The target is a DUF306 domain-containing protein from Chryseobacterium.

Target sequence: MKQKYFLFLFCSLITVSCMADKEDLIGRYSYHSNQLTDSLILKDDLYIHKIFNKDSLMYEGSGNWNLHANRITLMGFYNNENDPMEEPLSNEAAEKFLMRASCPVYKQGKEITIEINADEGIEYKKEAEKE

Starting binder sequence: SSELARKLDAILDAAEKLGVDAKLVEAVGPGRDAREVVKEFLKDPNARAQVEYMYGVYERYKDEPGGEAILRHHLRFFMFYLADLVREAQRRAQ

Modelled complex:
């Protein structure tokens, strides 16, 4: 009957919106570890990366990014996961650990995540738009 | 190219020597040579760029005092990247 086909089509349209595109990724992302807040802000062609110890800005960097086949590439990315240096985090200390990061992106409804290290449960989660 | 394959071999040798290749070996599984599996990814321009970048990091720090810890960090995450590619390729083959 027509009602059955309408419900099937409606359900299909809902599932089509599961794929992320570049515009979906624009926004602010964060994750928290101990006293650190790790913030990633994606704009059109540029990302901004900030790491705070409580309220103190400890690191700020930027680079280009792109999305291809559900993977984001972040150029000049400081991976803060396991800083092998015992010095205070700073731009100078981070320089040795800048990388070309290539990470999966997942979208479930309105939730978008950038999976830096799935094995350690480290991922950036997209923040809801602020009012 | 054969030059990029040699660069990848050097990266894989370094990762094995530094003990950070477990996730790649796990993803490939038994009965397959991880080196041969990952060389197929060199058809992808993004993977080529990743190898070139990682090789640059390897060259920068391989002979530097204290460079081993820096390399271990970079190589560990490069192995995660390759393991992700292996798992994705396996899903596409099903």
């Amino acid at each position: 009957m027509k009602q059955k086909y309408f419900l099937f089509l409606f359900c299909s349209l809902i599932t089509v919106s599961c794929m992320a595109d570049k515009e979906d990724l624009i926004g602010r992302y964060s994750y928290h570890s101990n006293q650190l807040t790790d913030s990633l802000i994606l704009k059109d062609d540029l990302y901004i990366h900030k790491i705070f110890n409580k309220d103190s800005l400890m690191y700020e960097g930027s680079g280009n990014w792109n999305l291809h086949a559900n993977r984001i590439t972040l150029m000049g990315f400081y991976n803060n996961e396991n800083d092998p240096m015992e010095e205070p985090l700073s731009n100078e200390a981070a320089e040795k650990f800048l990388m070309r990061a290539s990470c999966p992106v997942y979208k479930q409804g309105k939730e978008i995540t950038i999976e830096i290290n799935a094995d350690e449960g480290i991922e950036y989660k997209k923040e809801a738009e602020k009012e | 190219s054969s030059e990029l394959a040699r660069k990848l071999d050097a990266i894989l040798d370094a990762a094995e020597k530094l003990g950070v290749d477990a996730k790649l070996v796990e993803a490939v599984g038994p009965g397959r040579d991880a080196r041969e599996v990952v060389k197929e990814f060199l058809k992808d321009p993004n993977a080529r760029a990743q190898v070139e970048y990682m090789y640059g990091v390897y060259e920068r720090y391989k002979d530097e005092p204290g460079g081993e810890a820096i390399l271990r960090h970079h190589l560990r995450f490069f192995m995660f990247y390759l393991a992700d590619l292996v798992r994705e390729a396996q899903r596409r083959a099903q």

All structures and effects on binding described here are computed predictions, not measurements.

Round 1 makes the binder substitutions Y53A, F80P and D84N. Versus the starting design, the variant is probably an equally good binder, and it is not carried forward. A53 loses the tyrosine's contacts with target L98 and M99 but still touches R100, while P80 leaves target N117. N84 trades a salt bridge to target R71 for a hydrogen bond, which may preserve enough of that interaction.

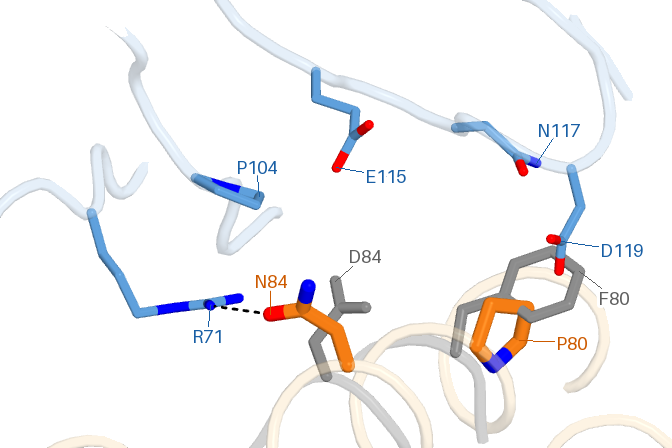
D84N and F80P near target R71, N117 and D119, with old side chains gray, new ones orange and target residues blue. In every panel, a dashed line is a polar contact in that particular model; only those that persist from model to model count as bonds in the text.

Round 2 builds A49Q, I70K, F77H and D84E into the starting design. The predicted result is a far weaker binder, with no reliable placement on the target. Binder I70 originally lies against target K96 and F97, so a lysine there could bring charge repulsion, although any of the substitutions may be responsible.

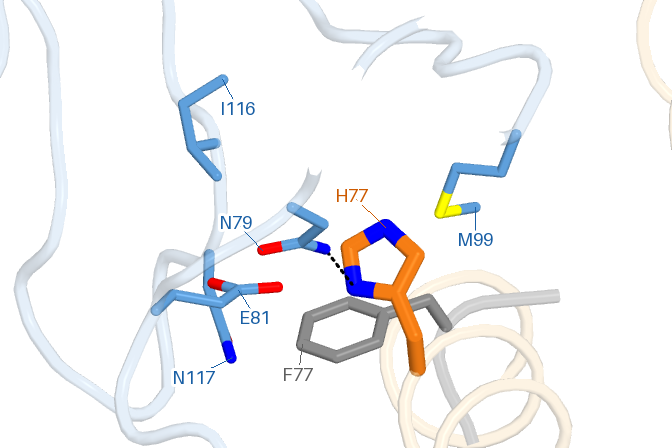
F77H near target N79, E81 and M99.

Round 3 introduces Y61D, I70W, F77Y and D84L. The modelled interaction is greatly weakened, and the binder's position becomes uncertain. Leucine cannot reproduce the salt bridge from binder D84 to target R71, and the larger side chains at 70 and 77 may crowd target F97 and M99.

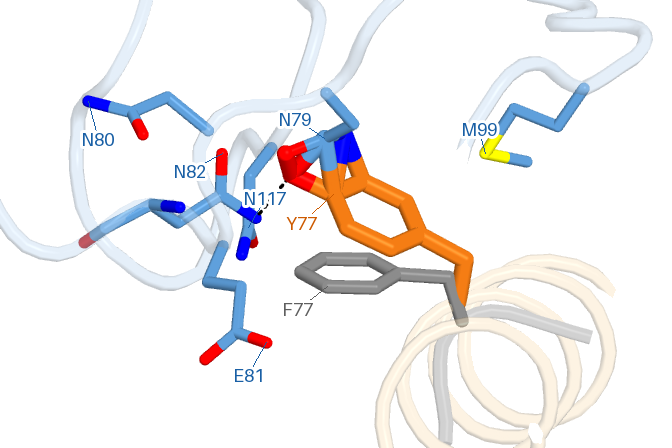
F77Y near target N79, E81 and M99.

Round 4 evaluates K23E, R76S, F80H and Y81R, which together hurt predicted binding badly and leave no dependable complex. Binder K23 starts beside target D119, where glutamate would pair like charges. Arginine also replaces the Y81 ring that rests against target S102.

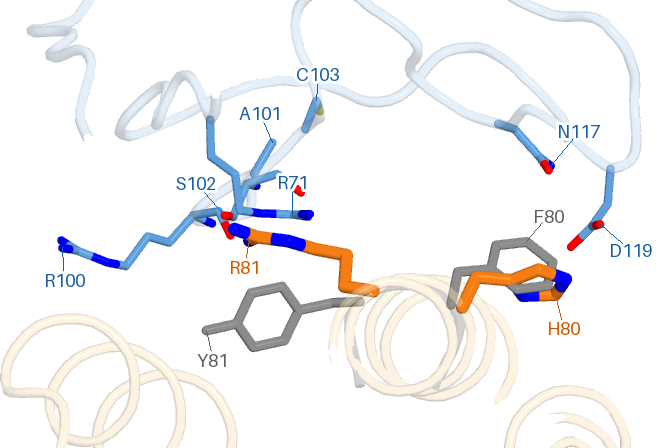
Y81R and F80H laid onto the earlier design's pose, near target R71, S102 and N117.

With K23L, I70L, F77Y and Y81R in round 5, computed binding comes out far weaker than for the starting design. No trustworthy arrangement emerges to explain why. F77Y and Y81R each recur from an earlier large loss, making both suspects without isolating either.

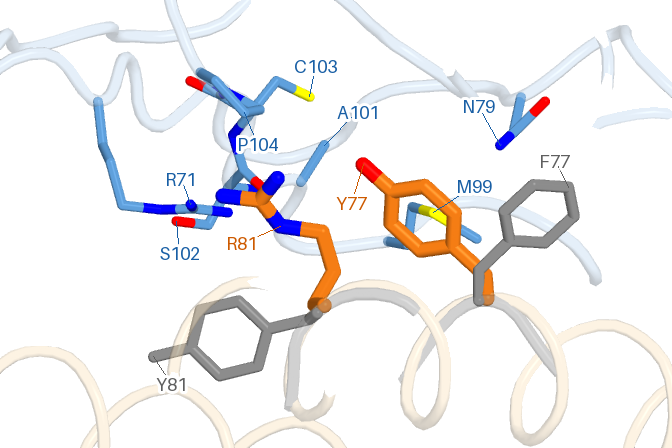
F77Y and Y81R laid onto the earlier design's pose, near target N79, M99 and S102.

Round 6 tries Q50A, F77M and Y81S, and the binder is likely looser than the starting design. Alanine removes the hydrogen bonds from binder Q50 to the side chain and backbone of target R100, and S81 no longer reaches target S102. M77 stays against target M99, so the shortened side chains at 50 and 81 are the more plausible causes.

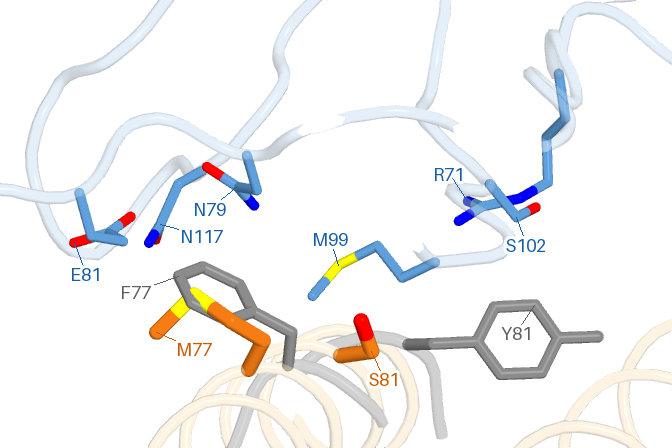
F77M and Y81S near target E81, M99 and S102.

Round 7 combines Q50H, Y53L, Y61R and Y81K. Versus the starting design, this is probably a much weaker binder, and it cannot be placed with confidence. The substitutions alter the binder's main contacts along target L98 to S102, and R61 may put a positive charge near target K96.

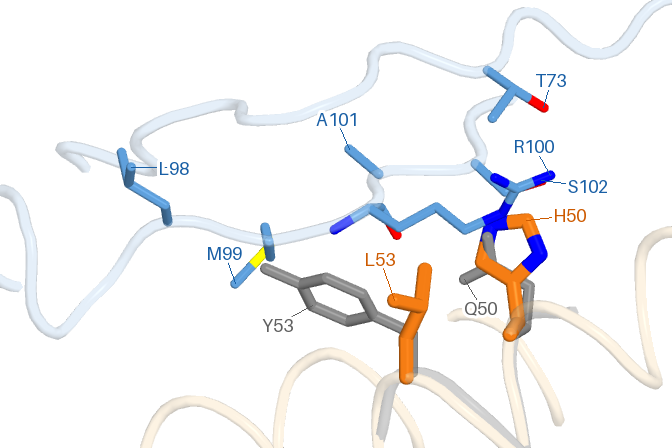
Q50H and Y53L laid onto the earlier design's pose, near target L98, M99, R100 and S102.

Round 8 builds Q50N, F77Y, F80Q and L85Y from the starting design, still the best so far. The variant is predicted to bind far more weakly. The shorter N50 keeps a hydrogen bond to target R100 but misses its backbone. Y77 keeps target M99 but loses N79, Q80 stays against target N117, and Y85 makes no lasting contact. The salt bridge from binder D84 to target R71 also disappears, showing that an unchanged residue can lose its partner.

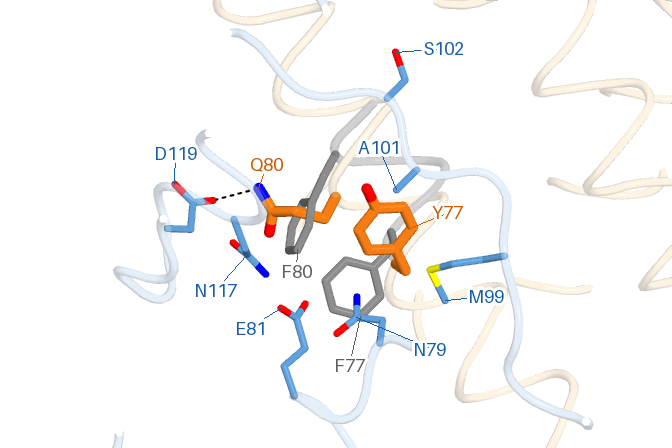
F77Y and F80Q near target N79, M99 and N117.

Round 9 introduces A49E, Y53F and H73Y, and the modelled interaction is strengthened. Where alanine only grazes target R100, E49 forms a salt bridge. F53 gives up a hydrogen bond to the backbone of target L98 but stays against M99 and R100. Y73 keeps the histidine's contact with target F97 and adds a hydrogen bond to the N79 backbone, plausibly thanks to its longer reach. All three are carried forward in the new best design so far.

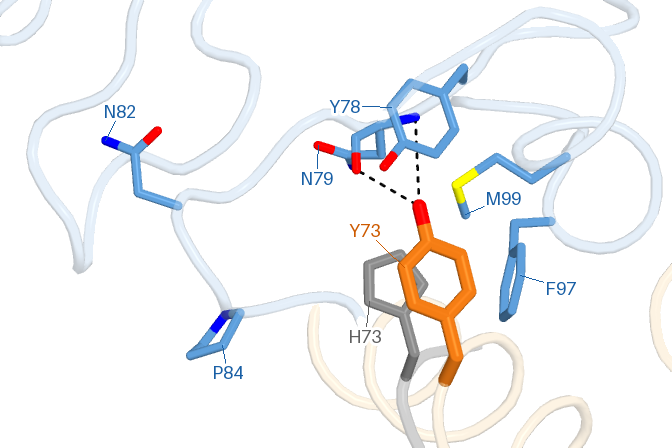
H73Y near target N79 and F97.

Round 10 evaluates F53G, F80T, D84T and L85I, which hurt predicted binding relative to the round 9 design. Glycine abandons the ring's contacts with target M99 and R100 and may destabilize its helix. T80 only brushes target N117, T84 reduces the salt bridge with target R71 to a hydrogen bond, and I85 still touches R71. New contacts, including T84 against target P104, apparently do not compensate.

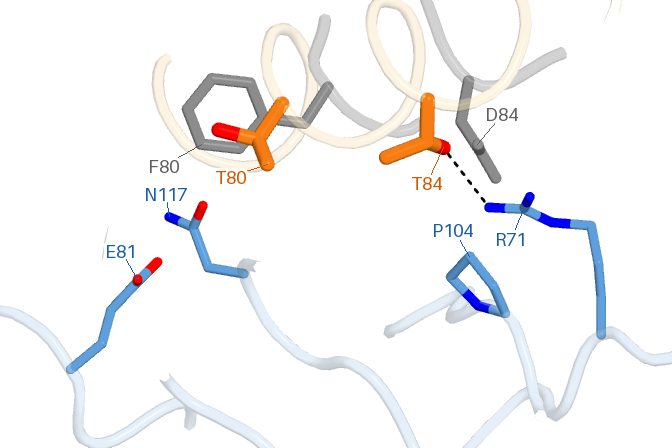
D84T and F80T near target R71, P104 and N117.

With E49A, Q50N, Y61F and F80R in round 11, computed binding comes out about equal to the best design so far, which stays in place. A49 loses its salt bridge to target R100, N50 loses the backbone hydrogen bond there, and F61 stays against target K96. R80 takes over from binder R76 in pairing with target E81, while binder K23 and R60 gain salt bridges to target D119 and E95. These gains may offset the losses.

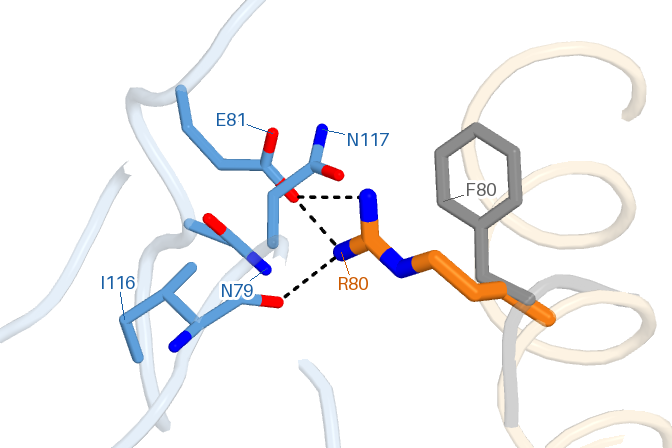
F80R near target E81 and N117.

Round 12 tries F53H, I70V and Y73F, giving a binder likely looser than the best design so far. H53 hydrogen-bonds to the backbone of target R100 but leaves M99, while V70 retains target K96 and F97. F73 remains against target F97 but lacks the hydroxyl to bond with the N79 backbone. That loss could matter, though it is not tested alone.

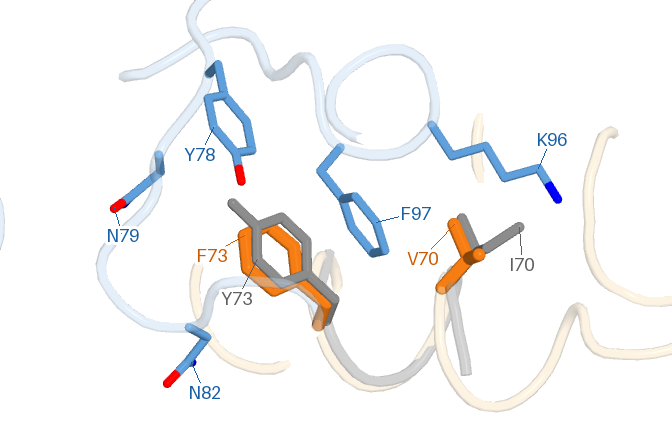
Y73F and I70V near target N79, K96 and F97.

Round 13 combines F53L, F77L, D84L and L85F. Versus the best design so far, the variant is probably a far weaker binder, and its docking is unresolved. Both rings beside target M99 are removed, along with the acid facing target R71, so keeping positions 53 and 77 hydrophobic does not suffice in this combination.

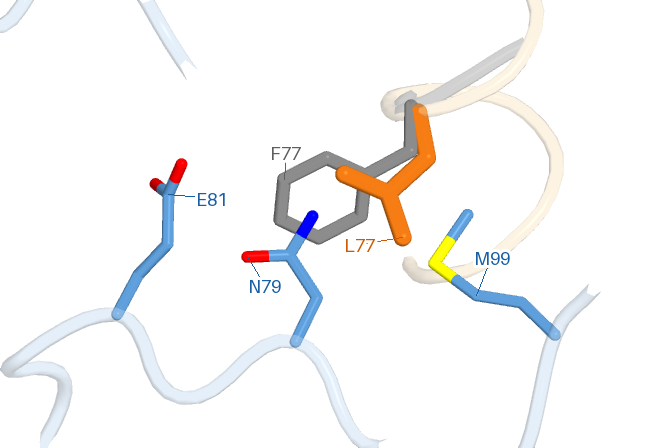
F77L laid onto the earlier design's pose, near target N79, E81 and M99.

Round 14 builds E49A, F77N, F80N and E88R from the round 9 design. The variant is predicted to be the stronger binder, and all four substitutions are kept. N77 still touches target M99 and now hydrogen-bonds to N79, suggesting that a small amide suits this polar loop. Unlike the glutamate it replaces, R88 reaches the target, bonding to Y106 despite the like charge of R71 nearby. Binder K23 gains salt bridges to target D119 and E120. The improvement comes even though N80 scarcely meets target N117 and the salt bridges from binder positions 49 and 76 are lost.

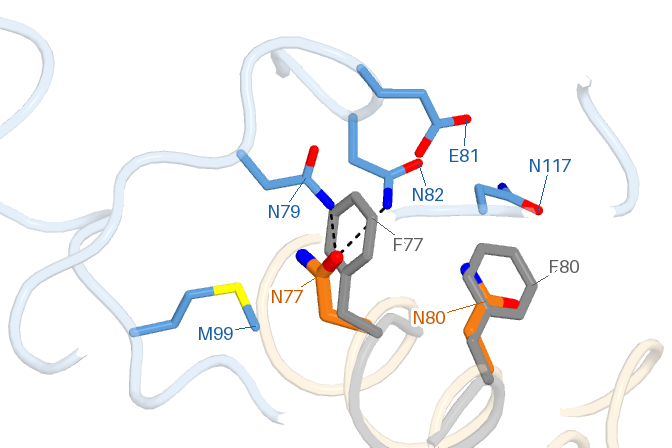
F77N and F80N near target N79, M99 and N117.

Round 15 introduces F53L, Y61A, A69M and D84Y into the round 14 design. The modelled interaction is greatly weakened, leaving no credible binding geometry. The binder gives up rings that lie against target M99, R100 and K96, and again loses the acid paired with target R71. As in round 13, the effects at 53 and 84 cannot be separated.

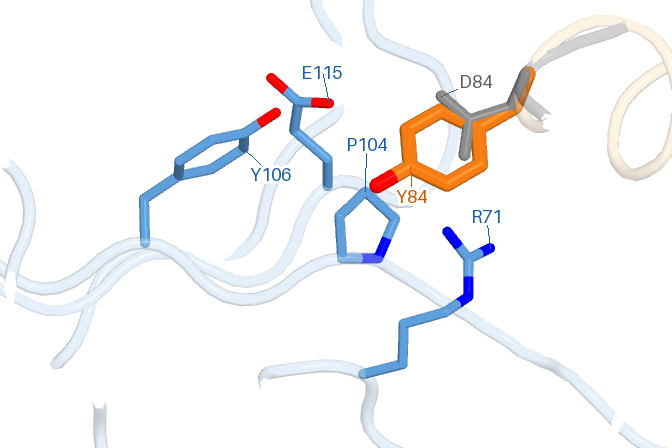
D84Y laid onto the earlier design's pose, near target R71, P104 and E115.

Round 16 evaluates L4A, N46D, Y61F and A69E, which help predicted binding relative to the round 14 design and are carried forward. Binder N46 hydrogen-bonds to target T73, R100 and S102. D46 keeps the bond to S102 and forms salt bridges with both R71 and R100, a good chemical match and a plausible source of the gain. F61 stays against target K96, while A4 and E69 make no persistent target contact. Binder R60 and R76 also pick up salt bridges to target E95 and E81.

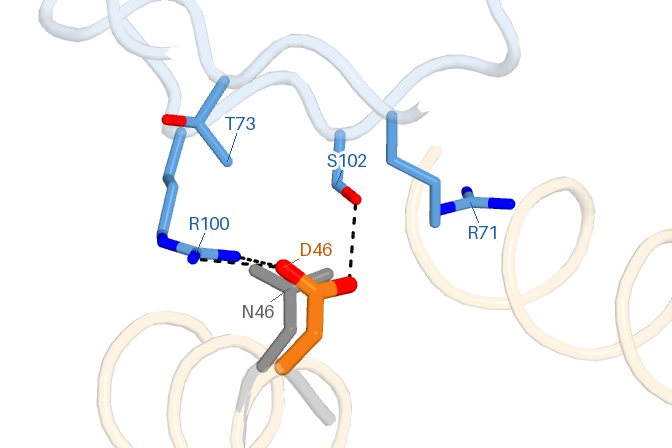
N46D near target R71, T73, R100 and S102.

The round 16 design is the best overall and is predicted to bind far better than the start, with a confidently modelled interface. It carries L4A, N46D, Y53F, Y61F, A69E, H73Y, F77N, F80N and E88R.

Final binder sequence: SSEAARKLDAILDAAEKLGVDAKLVEAVGPGRDAREVVKEFLKDPDARAQVEFMYGVYERFKDEPGGEEILRYHLRNFMNYLADLVRRAQRRAQ

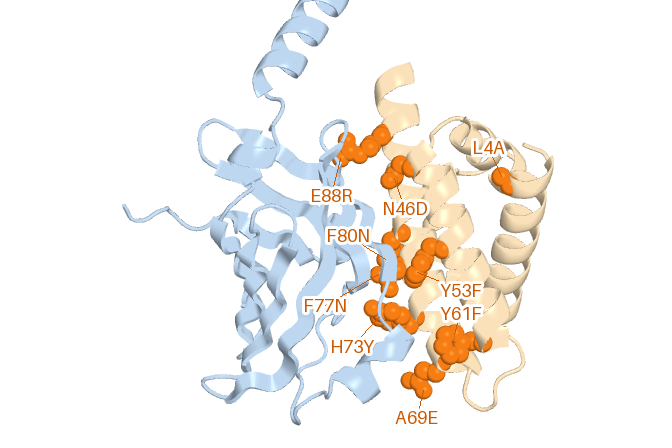
The final complex, with the target pale blue, the binder pale orange and side chains that differ from the start as orange spheres.

The predictions favor a binder that meets this target mainly through its fourth and fifth helices. Target R71 and R100 are best served by aspartates at binder positions 46 and 84, with Q50 hydrogen-bonding to R100. The patch formed by target K96, F97 and M99 suits binder F53, F61, I70 and H74. Beside it, Y73 and N77 combine nonpolar contact with hydrogen bonds to the target loop around N79, and binder Y81 covers target S102. Around the edge, positive side chains at binder positions 23, 60, 76, 87 and 88 pair with target D119, E95, E81 and E115. Binder positions 49 and 80 appear more tolerant.

The predictions disfavor leucine at binder position 53, tyrosine at 77, hydrophobic replacements for D84 and the replacements tried for Y81. Because every substitution is tested alongside others, these preferences remain inferences from combinations.